# Designing a minibinder for a RimI-like enzyme

The target is the ribosomal protein S18 acetylase RimI-like enzyme from Paenibacillaceae.

Target sequence: MSRAVEAPPLQLAPMTERDGQAICTWRYPEPYHLFKWPDWDDMVREEKEFADPELRRLQYLAVRNAADDSLVGYVQLFPMERTIRLGMGLRPDCCDRGWGAHLTRLVVQEASRRQPEAEIDLEVEQWNRRAIRAYEKAGFVVTDQYERRASHGIVRVNCMVWQGMA

Starting binder: KLNVEFDLEGVEGPEEAVEYAIDRFEEMVEEEGYDASNSSFIYKAAKRYLEALRGKLSEEDLEYVAEFFYKIVWRLR

This is the structural model for those sequences.
């Protein structure tokens, strides 16, 4: 008797304005508490990211639970000519369910569909071991490390590049 | 408002053309003030700058400049 490993029930879908509003309410426990978006009113006023309808359409996707169609995350696919840089996040109560690697693989498939010859990369702060492990399981490897300015000071960041299915 | 045309008259070679393109974009980002925090505007500006440079730089230099522009946009998001 064999069993198939059941995949997490995630799918990528167009992001709506209502999805963007919901994402801006998400608040994470420490140490992830700085991974929040500004309030939706501020996002719209500043035409920031997925609050701009054009960027939302071109660069952002909602992550939905296929079983009940609920919003469980978001994705950014940022085109940089020969590279697509990924951003992604899960709803706070979904973060410790082992979904990170599966989500990452779905996003890589979509990036490859959009631009088959592109290198696929991402940035992740070095302290965020949970995200780094999920990316490694999905076939990413660290290729560079550097510092950058963030709202809470200088942070050390990994750049990771997708090398194929792990 | 945005000056997206490039006059390379007087620019002596490919390295100087790349530096000029980068300097122009960086100056635009600094001059926009409030809009410099507006990632949508800066992303759209980067695309227009790159379109204006097409055919004026080698493909390799254009790719280098494009990566530089988009890294700035990414950091502003």
């Amino acid at each position: 008797m064999s069993r198939a490993v059941e995949a997490p029930p995630l799918q990528l879908a167009p992001m709506t304005e209502r999805d963007g509003q919901a994402i801006c309410t998400w608040r994470y426990p420490e140490p992830y508490h700085l991974f929040k978006w500004p309030d939706w009113d501020d996002m719209v006023r500043e035409e920031k990211e997925f609050a701009d309808p054009e960027l939302r359409r071109l660069q952002y996707l909602a992550v939905r639970n296929a079983a009940d169609d609920s919003l469980v995350g978001y994705v950014q696919l940022f085109p940089m000519e020969r590279t697509i840089r990924l951003g992604m996040g899960l709803r706070p109560d979904c973060c410790d369910r082992g979904w990170g690697a599966h989500l990452t693989r779905l996003v890589v498939q979509e990036a490859s569909r959009r631009q088959p010859e592109a290198e696929i990369d991402l940035e992740v702060e070095q302290w965020n071991r949970r995200a780094i492990r999920a990316y490694e399981k999905a076939g990413f490897v660290v290729t560079d490390q550097y510092e950058r300015r963030a709202s809470h000071g200088i942070v050390r960041v990994n750049c990771m590049v997708w090398q194929g299915m792990a | 408002k945005l000056n997206v045309e490039f006059d390379l008259e007087g620019v002596e070679g490919p390295e100087e053309a790349v530096e000029y393109a980068i300097d122009r974009f960086e100056e635009m980002v600094e001059e926009e003030g409030y809009d410099a925090s507006n990632s949508s505007f800066i992303y759209k500006a980067a695309k227009r700058y790159l379109e204006a440079l097409r055919g004026k730089l080698s493909e390799e230099d254009l790719e280098y400049v494009a990566e530089f522009f988009y890294k700035i946009v990414w950091r502003l998001r």

Every structure and binding effect described here is computed, not measured.

## Contacts from helices 2 and 3

What do p.Ser39Glu and p.Arg54Thr do to the binder? Ser39 hydrogen-bonds to the target's Glu49, while Arg54 has no stable contact.

Result: The mutant scores far below the starting design, with no reliable pose. Repulsion between the new glutamate and target Glu49 is plausible, though neither replacement is isolated.

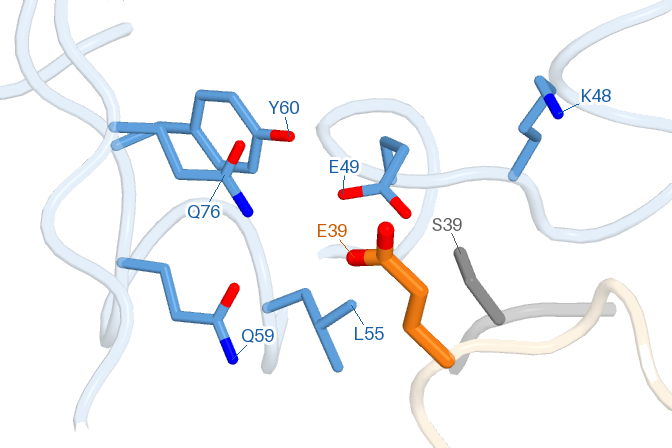
p.Ser39Glu overlaid on the earlier pose near target Glu49 and Gln76, with the old side chain gray, the new orange and target residues blue. The close-ups each come from a single predicted structure, whose polar contacts are dashed; the text counts only contacts that most of the models share.

How does p.Tyr43Arg with p.Trp74Ser fare? Tyr43 rests against the target's Leu55 and Phe78. Trp74 contacts target Phe78 and Arg85 and hydrogen-bonds to Glu123.

Result: The predicted effect is strongly negative, and docking becomes uncertain. Losing both rings probably strips away much of the nonpolar packing.

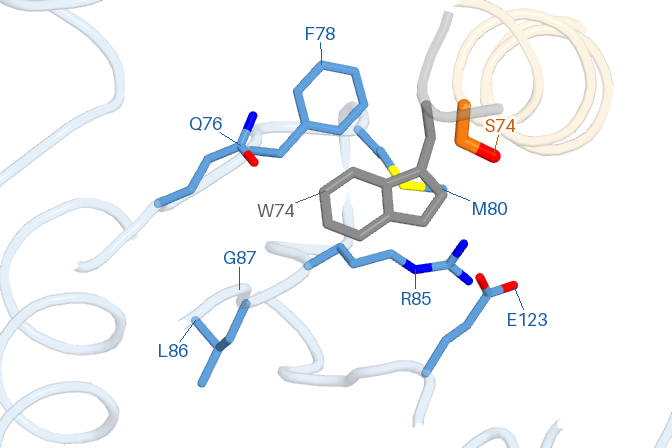
p.Trp74Ser overlaid on the earlier pose near target Phe78, Arg85 and Glu123.

## Around the loop before helix 2

What about p.Asn38Gly? Binder Asn38 only grazes the target's Glu46 and Glu47.

Result: It scores below the incumbent, still the starting design. Gly38 makes no lasting contact, and binder Ser40 loses its packing against target Asp52 and Leu55. Glycine may loosen the loop that positions helix 2.

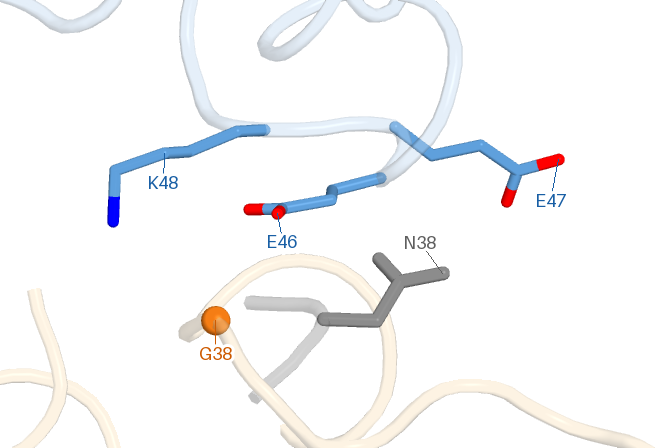
p.Asn38Gly beside target Glu46, Glu47 and Lys48.

Does p.Met28Leu matter? Met28, in binder helix 1, has no regular contact with the target.

Result: The prediction is essentially unchanged, and the incumbent stays. Leucine makes no contact either, as might be expected of a conservative swap outside the interface.

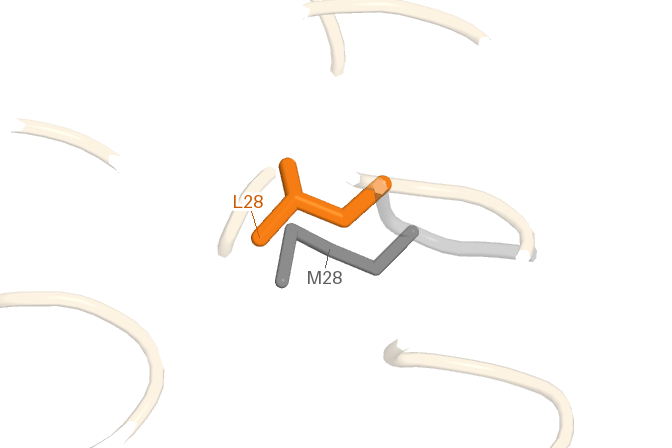
p.Met28Leu, with no target residue close enough to draw.

What follows from p.Tyr34Val and p.Tyr43Trp? Binder Tyr34 has no steady partner on the target, whereas Tyr43 lies against target Leu55 and Phe78.

Result: The pair scores level with the incumbent and is not kept. Val34 stays clear, while Trp43 retains both contacts and adds target Glu54 and Leu58. A larger ring seems to fit without obvious benefit.

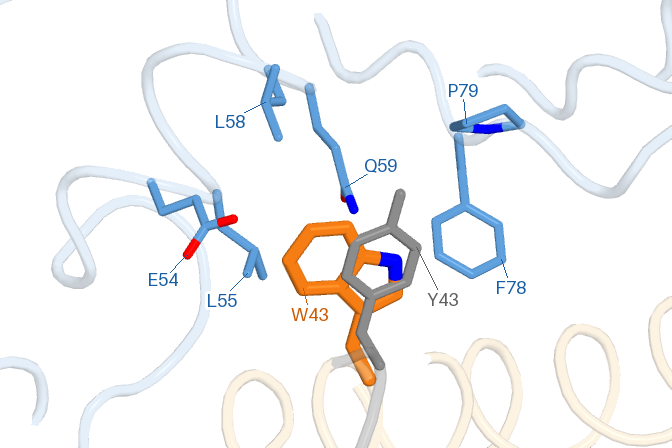
p.Tyr43Trp among target Glu54, Leu55, Leu58 and Phe78.

## The serines of helix 2

How do p.Ser40Tyr and p.Trp74His compare with the incumbent? Ser40 hydrogen-bonds to the target's Asp52 and nestles against it and Leu55. Trp74 meets target Phe78, Arg85 and Glu123.

Result: They score far below it, yielding no dependable pose. Tyrosine may crowd the serine's site, histidine may cover too little surface, or both.

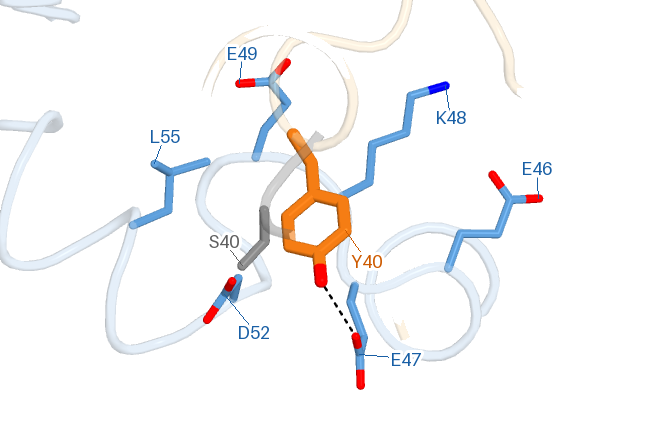
p.Ser40Tyr near target Asp52 and Leu55.

What does p.Ser39Leu do alone? It removes the binder hydroxyl that bonds to target Glu49.

Result: The predicted effect is strongly negative, with no convincing placement on the target. Since uncharged leucine fares poorly, as the glutamate mutant does, this position probably needs a small hydrogen-bond donor.

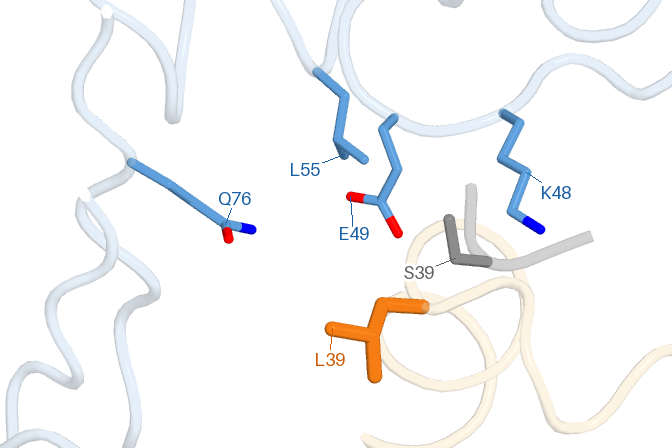
p.Ser39Leu near target Glu49, Leu55 and Gln76.

And p.Ser40Trp with p.Tyr70Met? Ser40 sits against the target's Asp52 and Leu55, and Tyr70 against its Phe78, Met80 and Glu81.

Result: This mutant scores far below the incumbent and cannot be docked with confidence. Both bulky replacements at 40 suggest limited room, but each comes with the loss of a ring elsewhere.

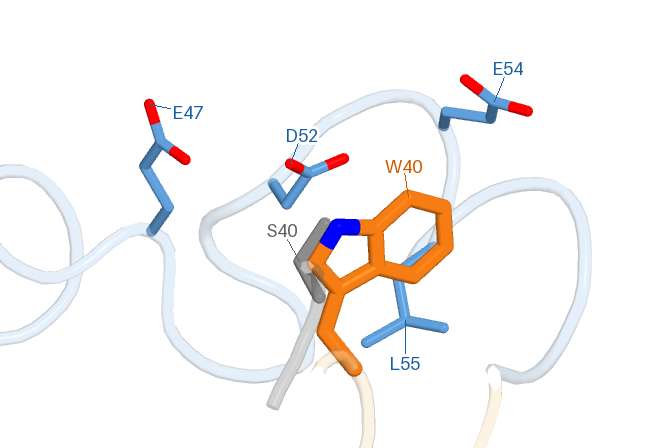
p.Ser40Trp near target Asp52, Glu54 and Leu55.

## Helix 1 and the target-facing helices

What happens with p.Glu26Arg? Glu26, in binder helix 1, makes no sustained target contact.

Result: The predicted effect is positive, and this mutant becomes the incumbent. Arg26 makes no contact either, but binder Asp35 gains a salt bridge to target Lys48, and binder Asn38 engages Lys48 and the Glu47 backbone. Some packing by binder Glu63, Val73 and Arg77 is lost. The charge reversal may suit this acidic target surface from a distance.

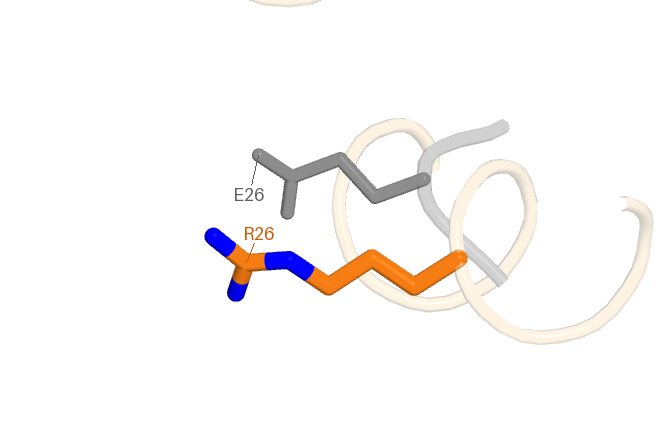
p.Glu26Arg, with the old binder overlaid on the new pose and no target residue close enough to draw.

What is the effect of p.Tyr70Phe? Binder Tyr70 now lies against target Phe78 and Met80, and the replacement removes only its hydroxyl.

Result: It scores far below the incumbent. Phe70 keeps both contacts and adds target Glu81, but the pose moves, and binder Asp35 and Asn38 lose their new contacts. The hydroxyl appears important, although its contacts do not show why.

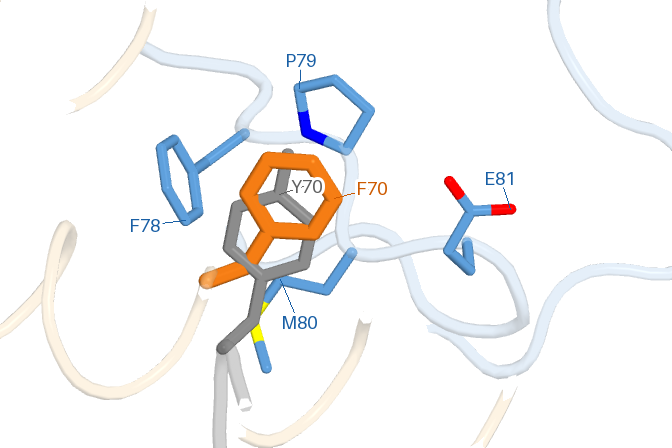
p.Tyr70Phe against target Phe78, Met80 and Glu81.

How do p.Ala45Phe and p.Lys47Arg fare together? Binder Ala45 has no stable target contact, and binder Lys47 forms a salt bridge with target Glu54.

Result: The mutant scores above the incumbent, so both replacements carry forward. Arg47 keeps the bridge, and Phe45 stays off the target. Arginine's broad charged group may pair better with glutamate, or phenylalanine may firm up the binder; their shares cannot be separated.

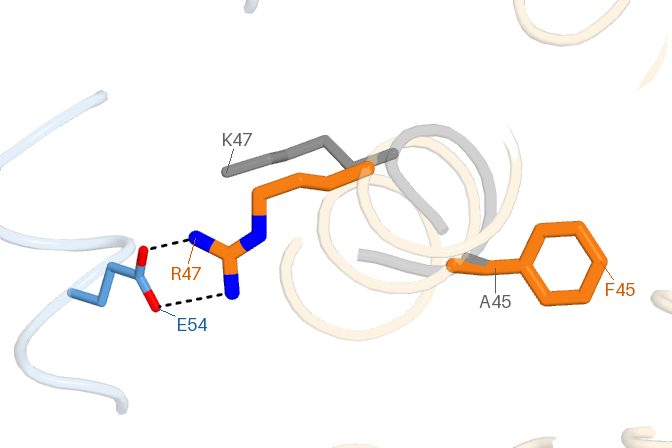
p.Lys47Arg and p.Ala45Phe, with target Glu54.

What about p.Ile42Asn with p.Glu67Arg? Ile42 leans on the target's Phe78, and Glu67 forms a salt bridge with its Arg82.

Result: The predicted effect is strongly negative. Asn42 loses Phe78, Arg67 turns to target Thr83 and Glu119, and the binder shifts. These new polar contacts apparently cannot make up for the lost packing and original charge pair.

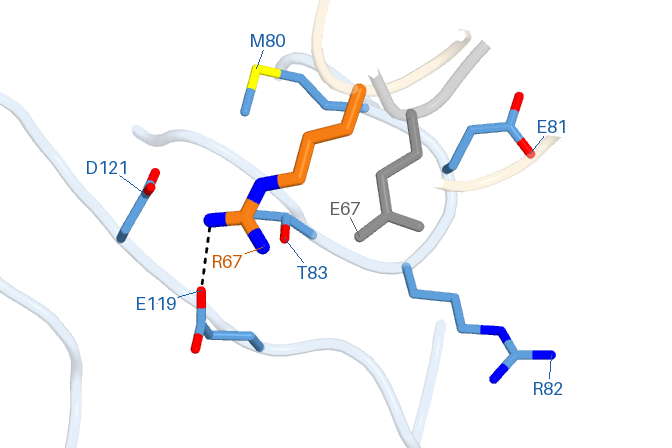
p.Glu67Arg near target Arg82, Thr83 and Glu119.

Where do p.Glu63His and p.Arg75Ala lead? Glu63 pairs with target Arg82, though it also sits against the like-charged Glu81. Arg75 pairs with target Asp144 and rests on Tyr146.

Result: The mutant scores far below the incumbent, in an altered pose. His63 hydrogen-bonds to target Arg82, while Ala75 merely brushes target Arg148 and Arg149. Giving up two salt bridges probably outweighs any relief from repulsion.

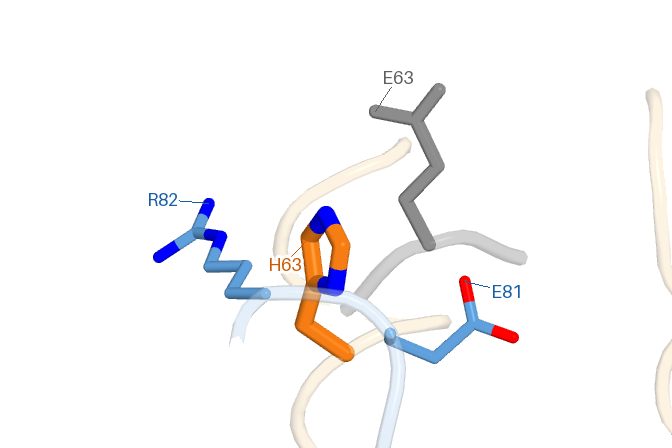
p.Glu63His beside target Glu81 and Arg82.

## Loops, chain ends and neighboring helices

Does p.Ser37Gly change anything? Binder Ser37 lightly touches target Lys48 and Glu49.

Result: The predicted effect is neutral, so the incumbent stands. Gly37 still skims target Glu49, suggesting that the serine side chain contributes little here.

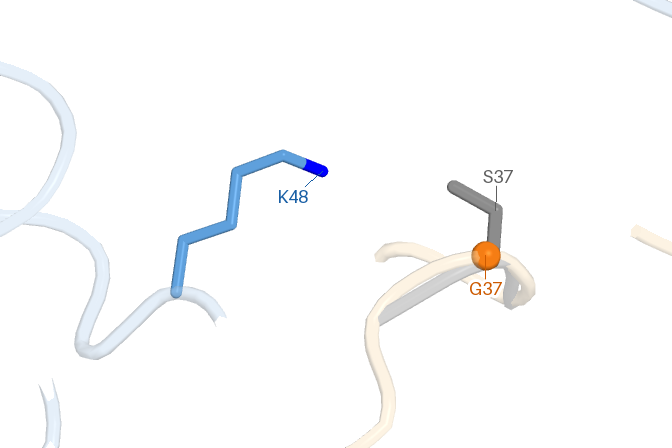
p.Ser37Gly near target Lys48.

What do p.Lys1Arg and p.Ala46Gly bring? Binder Lys1 just reaches target Glu47, and binder Ala46 has no lasting contact.

Result: The predicted effect is positive, and both join the incumbent. Neither new residue holds a target contact, but binder Glu67 gains packing against target Met80 and hydrogen bonds to Thr83 and the Arg82 backbone. The helices may settle differently, though the cause is unclear.

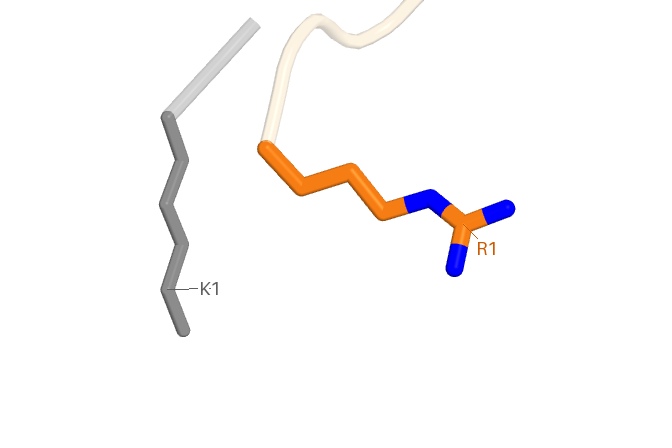
p.Lys1Arg, with no target residue close enough to draw.

How does p.Arg77Lys compare? The binder's terminal Arg77 forms a salt bridge with target Glu49.

Result: It scores about even with the incumbent and is set aside. Lys77 keeps the bridge, so either positive side chain seems to serve.

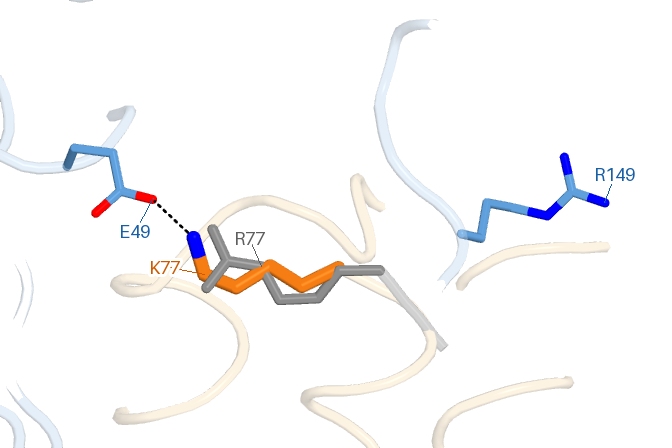
p.Arg77Lys near target Glu49 and Arg149.

What happens with p.Tyr70Arg and p.Trp74Tyr? Both original binder rings press against target Phe78 and Met80, and Trp74 also meets target Arg85.

Result: The pair scores far below the incumbent. Arg70 leaves Phe78 and hydrogen-bonds to target Thr83, while Tyr74 loses Met80. Thinner coverage of this nonpolar patch is a likely cause.

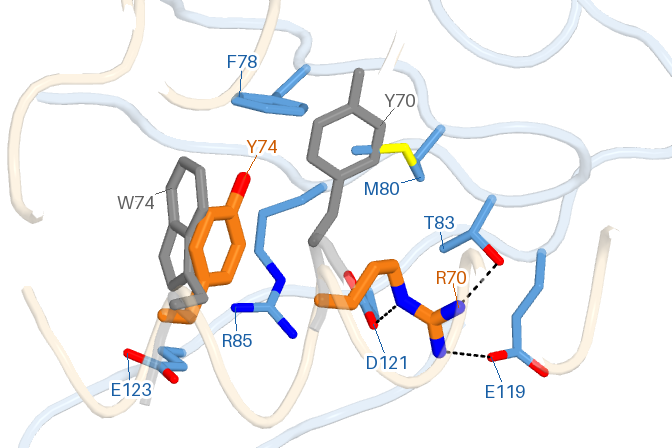
p.Tyr70Arg and p.Trp74Tyr near target Phe78, Met80, Thr83 and Arg85.

## The whole interface

The best design carries p.Lys1Arg, p.Glu26Arg, p.Ala45Phe, p.Ala46Gly and p.Lys47Arg. It scores far above the start, with a confidently predicted interface.

Final binder: RLNVEFDLEGVEGPEEAVEYAIDRFREMVEEEGYDASNSSFIYKFGRRYLEALRGKLSEEDLEYVAEFFYKIVWRLR

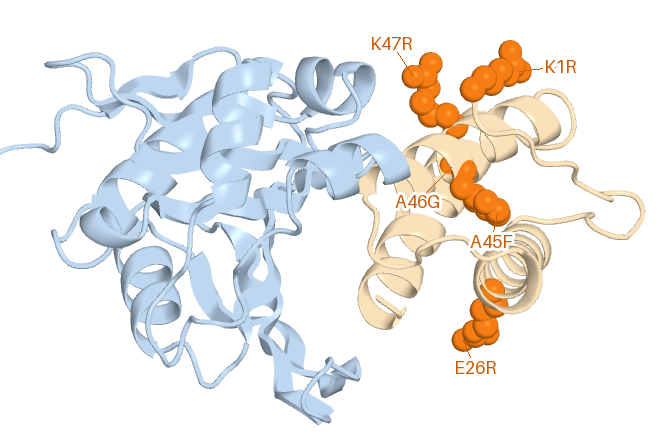
The final complex, target pale blue and binder pale orange, with side chains that differ from the start as orange spheres.

The predictions favor a nonpolar center around the target's Phe78, Met80 and Leu55, covered by binder Ile42, Tyr43, Tyr70 and Trp74. Position 43 appears to accept tryptophan, whereas 70 prefers tyrosine even over phenylalanine. Every mutant replacing Trp74 scores poorly, though each carries a second change.

Beside that center, they favor small polar residues: binder Ser39 for target Glu49 and Gln76, Ser40 for target Asp52, and Asn38 for the target's loop backbone.

Around the rim, they favor complementary charges. Binder Lys44 and Arg47 meet target Glu54, binder Arg75 meets target Asp144, and arginine or lysine at 77 meets target Glu49. Binder Asp35 and Glu63 pair with target Lys48 and Arg82. Residues without direct contacts, such as binder Arg26, can also improve predicted binding.

The predictions argue against larger side chains at 39 and probably 40, glycine at 38, smaller or charged substitutes for the central rings, and breaking the rim's salt bridges.